Q: What is the target?

A: A terminase from Alphaproteobacteria, possibly just one domain of it. The site is a glycine-rich loop and the helices around it.

Q: Here is the target sequence: MTRLSEMPQATQAGILCNDPQFQKFAATKSGFRGGQFTAQAAAEYLRTTCKIKSRRDLNTDTDAQTNFNALQTEFDAWRGKIASQR

And here is the starting antibody Fv: VH: QVQLQESGPGLVKPSETLSLTCTVSGGSIISSGRPWGWIRQPPGKGLEWIGSIFGTTPTAYNPSLKSRVTISVDTSKNQFSLKMNSMTAADTAVYYCARYDVRPIPGYYGLVLVFFDYWGQGTLVTVSS VL: QSALTQPPSVSGAPGQRVAISCTGSSANLNPENPAHWYQQLPRTAPKLLIYGSSNRASGVPDRFSGSQSGTSASLVITGLQPEDEADYFCQSFDSSLNAEVFGTGTKVTVL

Computed backbone of the complex, before any changes:
């Protein structure tokens, strides 16, 4: 099995948008407190945050890749911080 | 500078549907990274949050109004809209569209400040037979 | 009624200090749900004054300040000016209602 970090970023983004924790993170960061996004809404948040029109752009656009790396880092921090706060 | 302008009918009959549009200039609704929303104020009274939209699909609504309200975006016109069904005299108000600002709360990860940094001028909607 | 309660009116002479309270509950005023404040001049839309309890919005004079303690927030106007005559509203998120809520509003009269 290929590790997630070894997959193309467009594939990683697709997996992320179906993650219930990322769906909650996206809703929170969008100002929808107490909500959870669908996978489609999380994908819309991801495209806006990475400044892309399609997740496939993550495989070739270096600015988009930088934005996606920052998004993943922020999500990882958010996951770690909410777990420690409970 | 971002500007918001409400448009729509000033008079609505009881039981009918209100349809309002907010035109945004000086910035893009879907690329802003921010929610956009509707707030109303009955004459001489306080403000009531109606709901918000992010991008084109995620929505949140005031639970007391949720069954009657739909907010949507027309990306080609850079507009977002409010539909409110089953209007009554109690729905007479000035209706404002607004842009949200969303900021982190230091030390409280997983939570955000949400406030309204730009408002339209408002449009009075009267519900009368 | 409203989840956030404000006095209906306060008044002061030019140059004086007025304070406006916003009283809520543990569900809607706490460090995770700080107050924001808006000024509404007659026949105009609200305008943001203070966010996150104490941060002034861009262009807002230093004579406006905010604070919060427990389940109460306060907006203070020092050096009261005739143009400060307006309605003032607090706002926060209410986690029990799952909604943005606004205070009942306070009319400031400049004597």
């Amino acid at each position: 099995m290929t590790r997630l970090s070894e997959m193309p970023q467009a594939t990683q983004a697709g997996i992320l948008c179906n993650d219930p924790q990322f769906q909650k993170f996206a809703a929170t960061k969008s100002g929808f407190r107490g909500g959870q996004f669908t996978a489609q809404a999380a994908a819309e948040y991801l495209r806006t945050t990475c400044k892309i029109k399609s997740r496939r752009d993550l495989n070739t656009d270096t600015d988009a890749q930088t934005n996606f790396n920052a998004l993943q880092t922020e999500f990882d921090a958010w996951r770690g911080k909410i777990a420690s706060q409970r | 500078q971002v500007q918001l302008q409400e448009s729509g009918p000033g008079l609505v009959k009881p039981s009918e549907t209100l349809s309002l549009t907010c035109t945004v200039s000086g910035g893009s609704i879907i690329s802003s990274g921010r929610p956009w929303g509707w707030i109303r104020q009955p004459p001489g009274k306080g403000l009531e949050w109606i709901g918000s939209i992010f991008g084109t699909t995620p929505t949140a609504y005031n639970p007391s109004l949720k069954s009657r309200v739909t907010i949507s975006v027309d990306t080609s016109k850079n507009q977002f809209s409010l539909k409110m069904n089953s209007m009554t005299a109690a729905d007479t108000a000035v209706y404002y569209c607004a842009r949200y600002d969303v900021r982190p709360i230091p030390g409280y990860y997983g939570l955000v400040l949400v406030f309204f940094d730009y408002w339209g001028q408002g449009t009075l909607v009267t519900v009368s037979s | 009624q409203s989840a956030l309660t404000q006095p209906p009116s306060v008044s002061g002479a030019p140059g004086q200090r007025v304070a406006i309270s916003c009283t809520g509950s543990s569900a809607n005023l706490n460090p995770e749900n700080p107050a924001h404040w808006y000024q509404q001049l007659p026949r105009t839309a609200p305008k943001l004054l203070i966010y996150g309890s104490s941060n002034r919005a861009s262009g807002v004079p230093d004579r406006f300040s905010g604070s919060q303690s427990g389940t109460s927030a306060s907006l203070v106007i020092t050096g009261l000016q005739p143009e400060d005559e307006a309605d003032y509203f607090c706002q926060s998120f209410d986690s029990s209602l799952n909604a943005e809520v606004f205070g009942t509003g306070t009319k400031v009269t400049v004597l």

How should I read your answers?

A: Every structure and outcome is a computer prediction, and none is measured. Numbering runs sequentially along each chain. Binder residues carry VH or VL, and all others belong to the target.

Q: Does VL F93R damage the interface?

A: Yes, binding likely suffers badly. VL Phe93 rests against Arg33, and the mutant has no reliable pose. An arginine there plausibly trades aromatic packing for repulsion between positive charges.

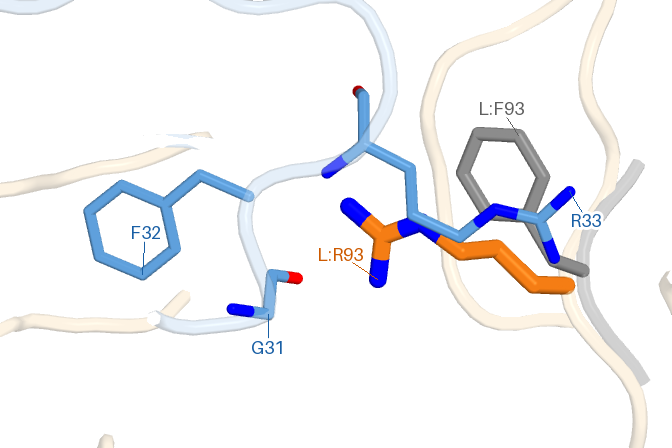
VL F93R overlaid on the earlier pose near Phe32 and Arg33, with the old side chain gray, the new one orange and target residues blue. The close-ups each come from a single predicted structure, whose polar contacts are dashed; the text goes by what most predictions agree on, which may be fewer bonds.

Q: True or false: the mutant with VH I53R, VH L111R and VL F93H binds less tightly than the current lead.

A: True, it is predicted to bind far less tightly. VH Ile53 grazes Phe32, VH Leu111 grazes Thr28 and Arg33, and VL Phe93 packs on Arg33. No dependable pose remains. Added positive charge near Arg33 may hurt, but the swaps are not separated.

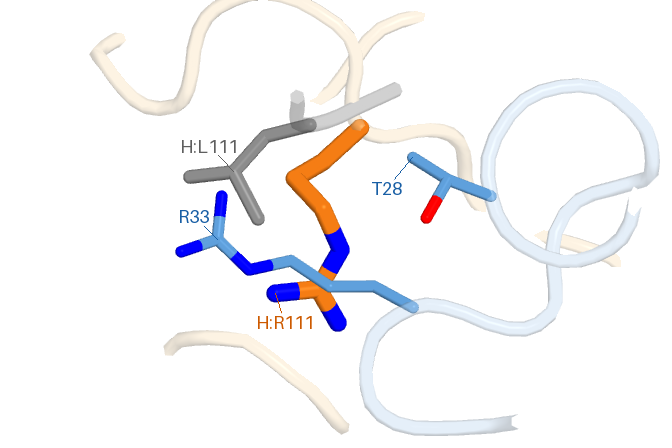
VH L111R beside Thr28 and Arg33.

Q: Describe the affinity change from VH S52W with VH F54T.

A: Predicted affinity falls steeply, and the pose becomes uncertain. VH Phe54 lies against Ser30, Phe32 and Tyr45, a surface threonine is probably too small to cover. Tryptophan may also crowd Phe32, which VH Ser52 only brushes.

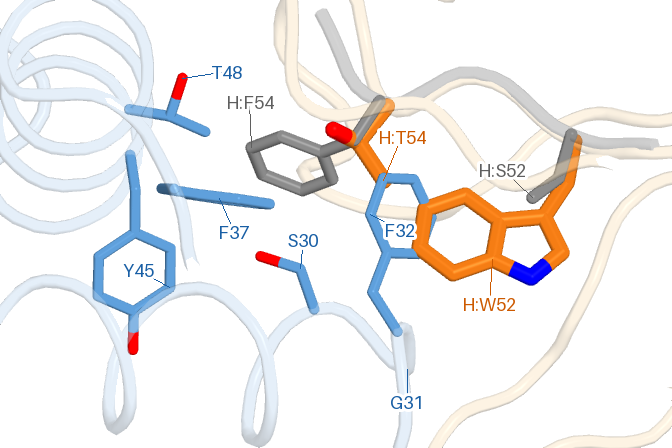
VH F54T and S52W overlaid on the earlier pose near Ser30, Phe32 and Tyr45.

Q: What are VH P35R and VH V112I likely to do to binding?

A: Likely diminish it. VH Pro35 sits on Ser30 and Phe32, while VH Val112 skims Thr28, Gly31 and Arg33. The mutant cannot be placed confidently, perhaps because larger side chains fit poorly against this loop.

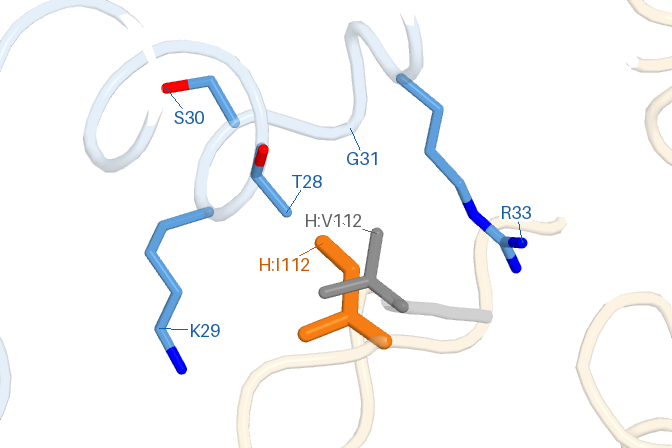
VH V112I near Thr28, Gly31 and Arg33.

Q: Does VH T59W harm the interface?

A: Yes, binding likely suffers greatly. VH Thr59 makes only glancing contact with Phe32. With tryptophan no convincing pose emerges, suggesting that the large ring lacks room or distorts CDR-H2.

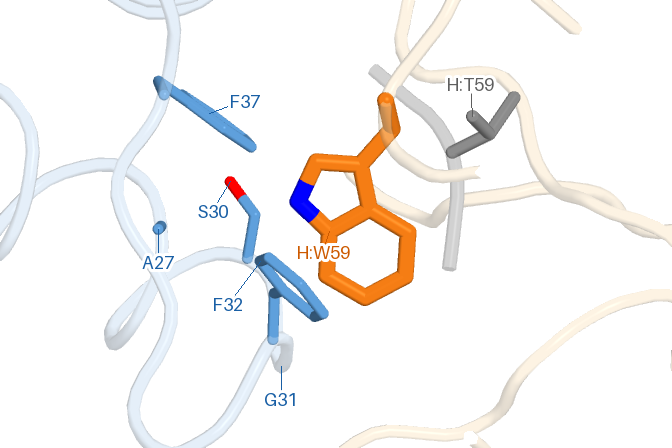
VH T59W near Phe32 and Phe37.

Q: True or false: combining VH F54L, G110E and L111A weakens binding.

A: False; it is predicted to bind more tightly and becomes the current lead. VH Gly110 only skims Thr28, Trp78 and Ile82, whereas glutamate forms a salt bridge with Lys24 and packs on Ile82. VH Leu54 keeps Phe32 and exchanges Ser30 and Tyr45 for Phe37. VH Ala111 still grazes Thr28 but leaves Arg33. The charge pair may help, though no swap is isolated.

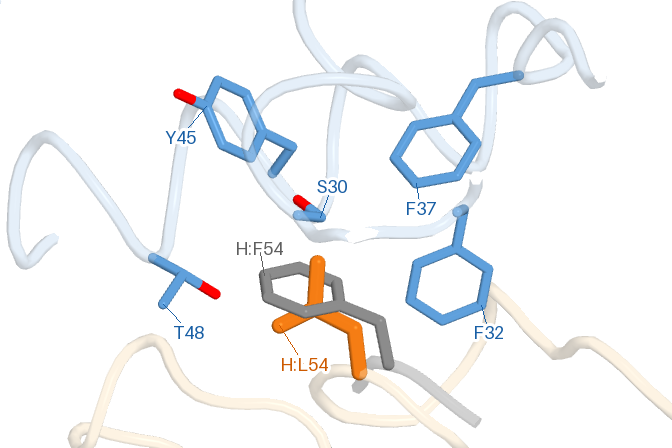
VH F54L among Ser30, Phe32, Phe37 and Tyr45.

Q: How does affinity respond to VH T56K with VH V102Q?

A: Predicted affinity drops sharply, with no trustworthy pose. VH Thr56 hydrogen-bonds to Glu44 through both backbone and side chain, a short-range fit that lysine may not reproduce despite its complementary charge. VH Val102 packs on Ser30 and Gly31, where polar glutamine may fit poorly.

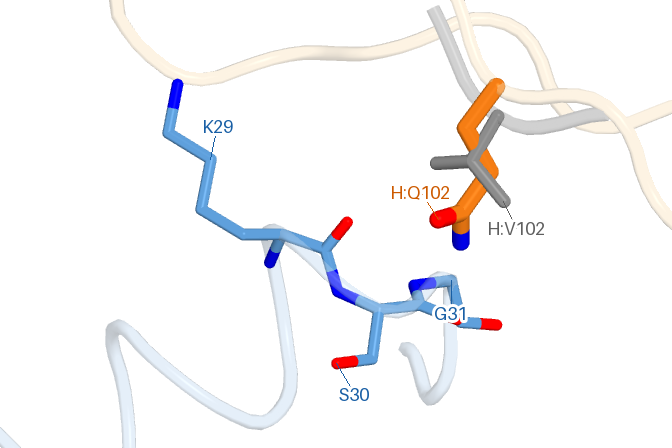
VH V102Q overlaid on the earlier pose near Lys29, Ser30 and Gly31.

Q: What should I expect from VH L54F with VL P34R?

A: Likely much stronger binding, so this becomes the current lead. VH Leu54 packs on Phe32 and Phe37, and the restored phenylalanine adds Ser30, Glu44 and Tyr45. The VH Ile30 backbone also gains a hydrogen bond to Thr48. Neither residue at VL 34 keeps steady target contact, so the broader ring is the more visible explanation, though an indirect effect of the arginine remains possible.

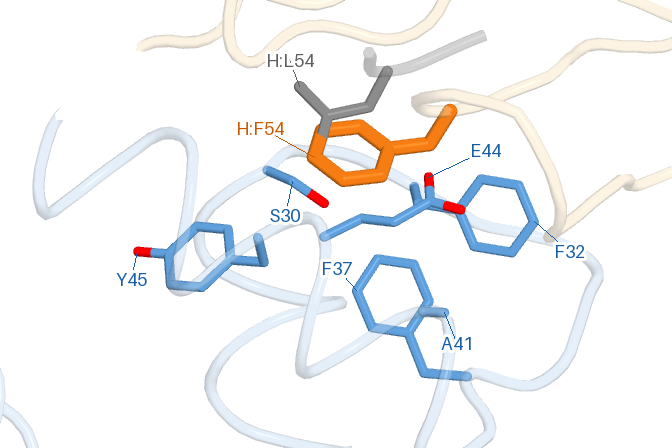
VH L54F among Ser30, Phe32, Phe37, Glu44 and Tyr45.

Q: Do VH T57V, A111V and V114L damage the interface?

A: Yes, binding likely suffers severely, and the pose is unresolved. VH Thr57 packs on Gln40 and hydrogen-bonds to Glu44, but valine lacks its hydroxyl. The other swaps add bulk where VH Ala111 brushes Thr28 and VH Val114 meets Gly31 and Arg33. Any could contribute.

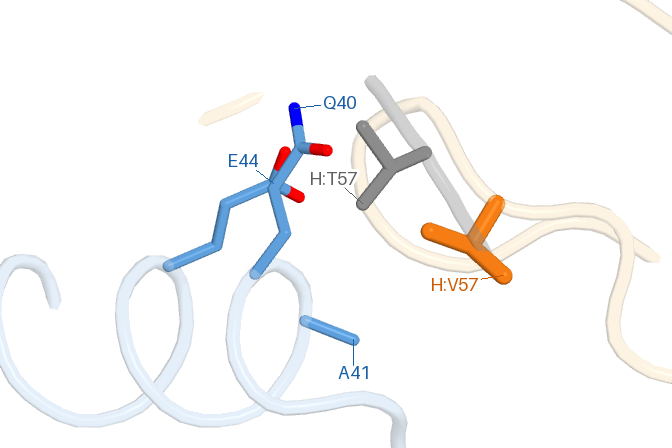
VH T57V beside Gln40, Ala41 and Glu44.

Q: True or false: the VH F54Y, G55D and Y109M mutant binds less tightly than the current lead.

A: True, far less tightly in the prediction. VH Asp55 puts negative charge beside Glu44, which probably repels it, and VH Tyr54 loses Glu44 and Tyr45. VH Met109 makes a backbone hydrogen bond to Lys29, replacing the tyrosine's contacts with Trp78, Lys81, Ile82 and Gln85. The pose shifts, and the hydrogen bonds of VH Thr56 and VH Ile30 disappear.

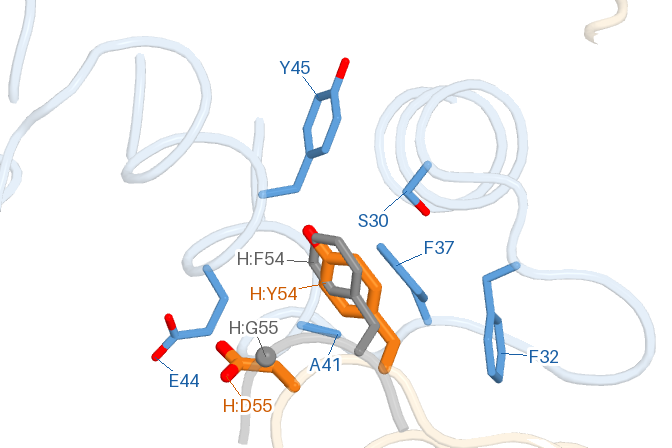
VH F54Y and G55D near Phe32, Glu44 and Tyr45.

Q: Describe the effect of VH S31D with VL N33R.

A: Predicted affinity falls a long way. VH Asp31 grazes Thr48 just as serine does. VL Asn33 lightly touches Arg33, whereas arginine holds no steady contact, and VH Tyr109 slips off Ile82. Repulsion from Arg33 is possible, but these small changes hardly explain so large a drop.

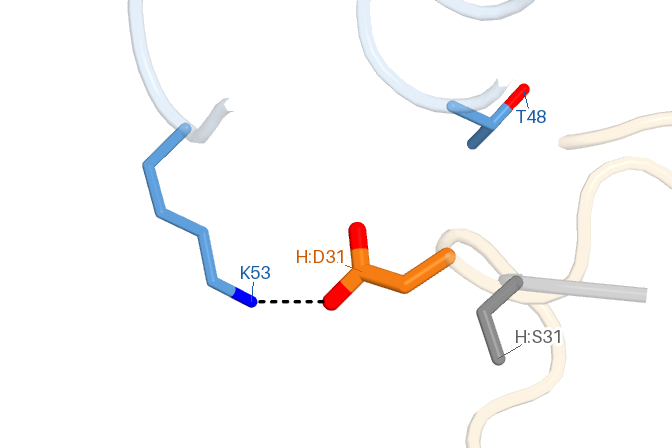
VH S31D near Thr48 and Lys53.

Q: What are VH I30S and VH V114Y likely to do?

A: Likely weaken binding greatly, leaving no credible pose. VH Ile30 bonds to Thr48 through its backbone, which serine could in principle do too. VH Val114 nestles against Gly31 and Arg33, so an oversized tyrosine is a plausible cause.

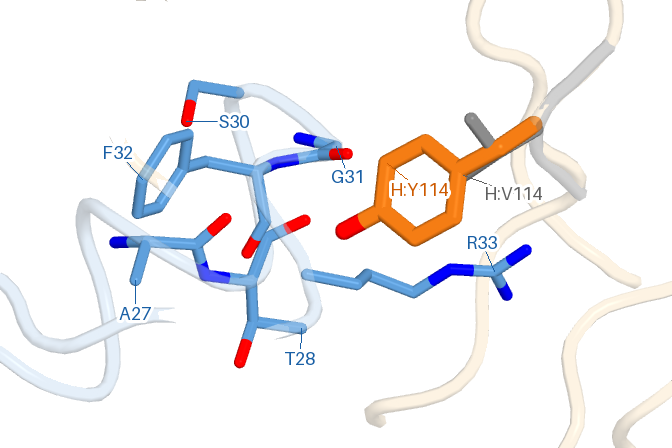
VH V114Y overlaid on the earlier pose near Gly31, Phe32 and Arg33.

Q: Do VH I30E, VH V102P and VL F93V hurt the interface?

A: Yes, binding likely suffers heavily. VH Glu30 loses the backbone bond to Thr48, VH Pro102 keeps Ser30 but loses Gly31, and VL Val93 keeps Arg33 but loses Gly34. VH Val112 also stops packing on Thr28. Several small losses may add up.

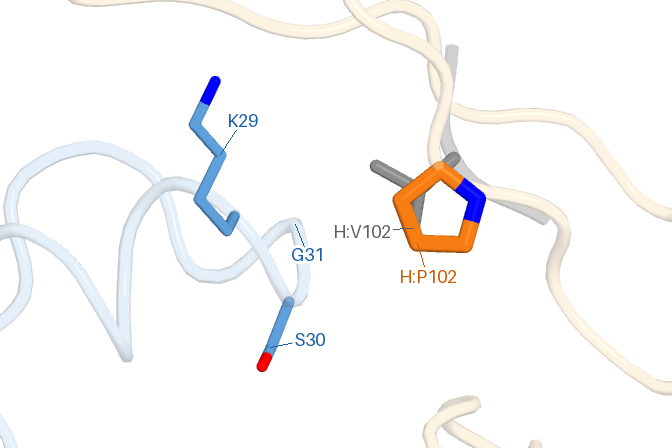
VH V102P beside Lys29, Ser30 and Gly31.

Q: True or false: VH V102G with VH Y109Q loosens binding.

A: True, it is predicted to be much looser. Without a side chain, VH Gly102 leaves Ser30 and scarcely reaches Gly31. VH Gln109 packs on Trp78, Lys81 and Ile82 but loses Gln85 and the backbone bond to Trp78. VH Thr59 gains packing on Phe32, yet VH Pro58 leaves Phe32 and Phe37, and VH Thr57 loses its Glu44 bond, suggesting that the disturbance spreads to CDR-H2.

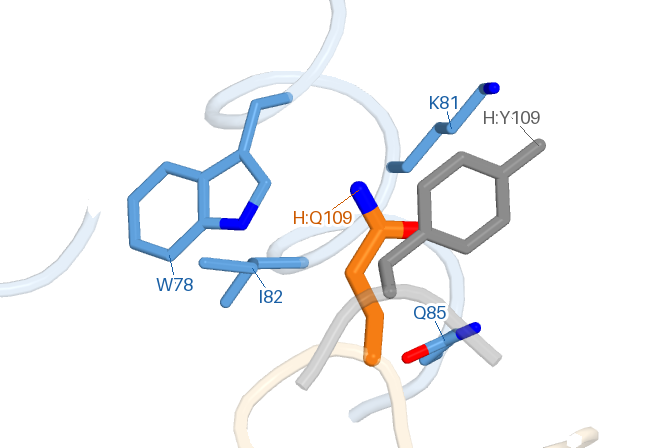
VH Y109Q beside Trp78, Lys81, Ile82 and Gln85.

Q: How does affinity change with VH T56R, A60Y and Y109N?

A: Predicted affinity falls markedly. VH Arg56 replaces threonine's hydrogen bonds to Glu44 with a salt bridge. VH Tyr60 keeps Phe32 and exchanges Gly34 packing for a bond to the Arg33 backbone. VH Asn109 engages Trp78 but abandons Lys81, Ile82 and Gln85. VH Ile30 and VH Thr57 lose hydrogen bonds, and VH Glu110 loses a salt bridge it makes with Arg86 in the current lead. The new polar contacts apparently cannot compensate.

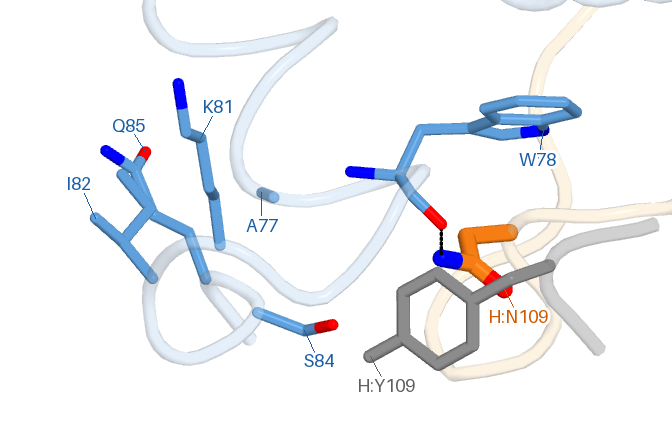
VH Y109N near Trp78, Lys81, Ile82 and Gln85.

Q: What do VH P35V and VL F93T do to binding?

A: Likely reduce it greatly, with no pose to rely on. VH Pro35 lies on Phe32, and VL Phe93 covers Arg33 and Gly34. Losing proline's rigidity, the aromatic face, or both may loosen the hold on the loop.

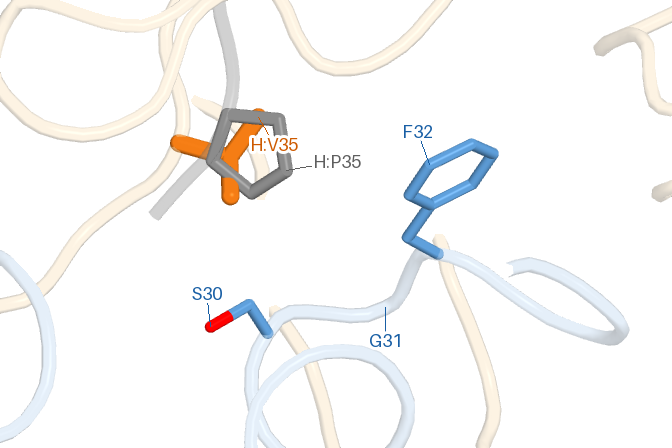
VH P35V beside Ser30, Gly31 and Phe32.

Q: Does VH P58A damage the interface?

A: No, it likely benefits binding and is kept. Alanine retains proline's packing on Phe32 and Phe37 and gives up Ala41, which VH Phe54 picks up. VH Thr56 gains a hydrogen bond to Gln40, and VH Pro35 reaches Gly31. Lost are the bonds from VH Ile30 to Thr48 and VH Thr57 to Glu44, plus VH Val102's packing on Ser30. The smaller, less rigid residue may let CDR-H2 settle better.

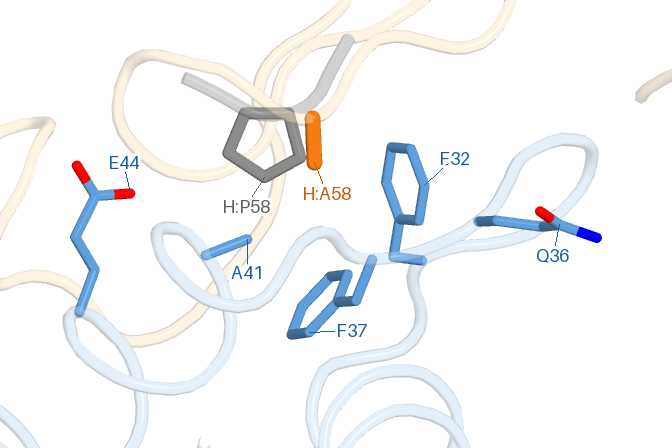
VH P58A near Phe32, Phe37 and Ala41.

Q: Which design is best overall?

A: That last mutant, which carries VH P58A, G110E and L111A and VL P34R. It has a confidently modelled interface and is predicted to bind far better than the start.

Its sequence is: VH: QVQLQESGPGLVKPSETLSLTCTVSGGSIISSGRPWGWIRQPPGKGLEWIGSIFGTTATAYNPSLKSRVTISVDTSKNQFSLKMNSMTAADTAVYYCARYDVRPIPGYYEAVLVFFDYWGQGTLVTVSS VL: QSALTQPPSVSGAPGQRVAISCTGSSANLNPENRAHWYQQLPRTAPKLLIYGSSNRASGVPDRFSGSQSGTSASLVITGLQPEDEADYFCQSFDSSLNAEVFGTGTKVTVL

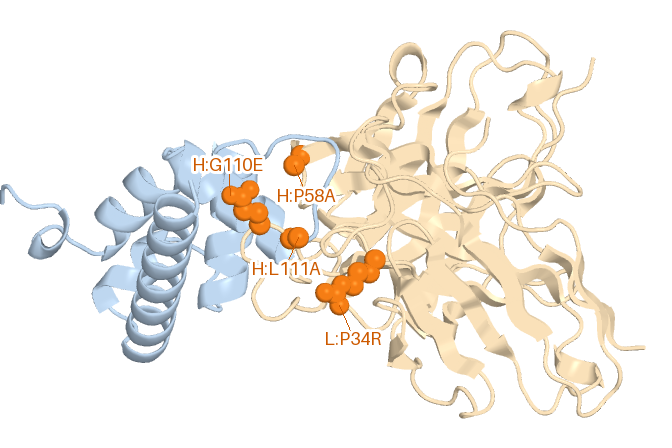
The final complex, with the target pale blue, the binder pale orange and side chains that differ from the start as orange spheres.

Q: What does this target want from a binder?

A: The predictions favor a close nonpolar fit around Phe32 and Phe37, with phenylalanine at VH 54, proline at VH 35 and alanines at VH 58 and 60. They favor threonines at VH 56 and 57, which end up hydrogen-bonding to Glu44, Gln40 and Thr38. Arg33 is met by VL Phe93 and VH Val114 for packing, VL Asn33 for a hydrogen bond and VL Glu100 for a salt bridge, while VL Asn98 bonds to the Gly34 backbone. Along the helix, VH Tyr109 holds Trp78 and Lys81, and VH Glu110 packs on Ile82, though its salt bridges do not persist.

The predictions argue against positive charge facing Arg33, negative charge beside Glu44, added bulk against the loop, and giving up the aromatics at VH 109 and VL 93. Only VL F93R, VH T59W and VH P58A appear as single swaps, so the other preferences are more tentative.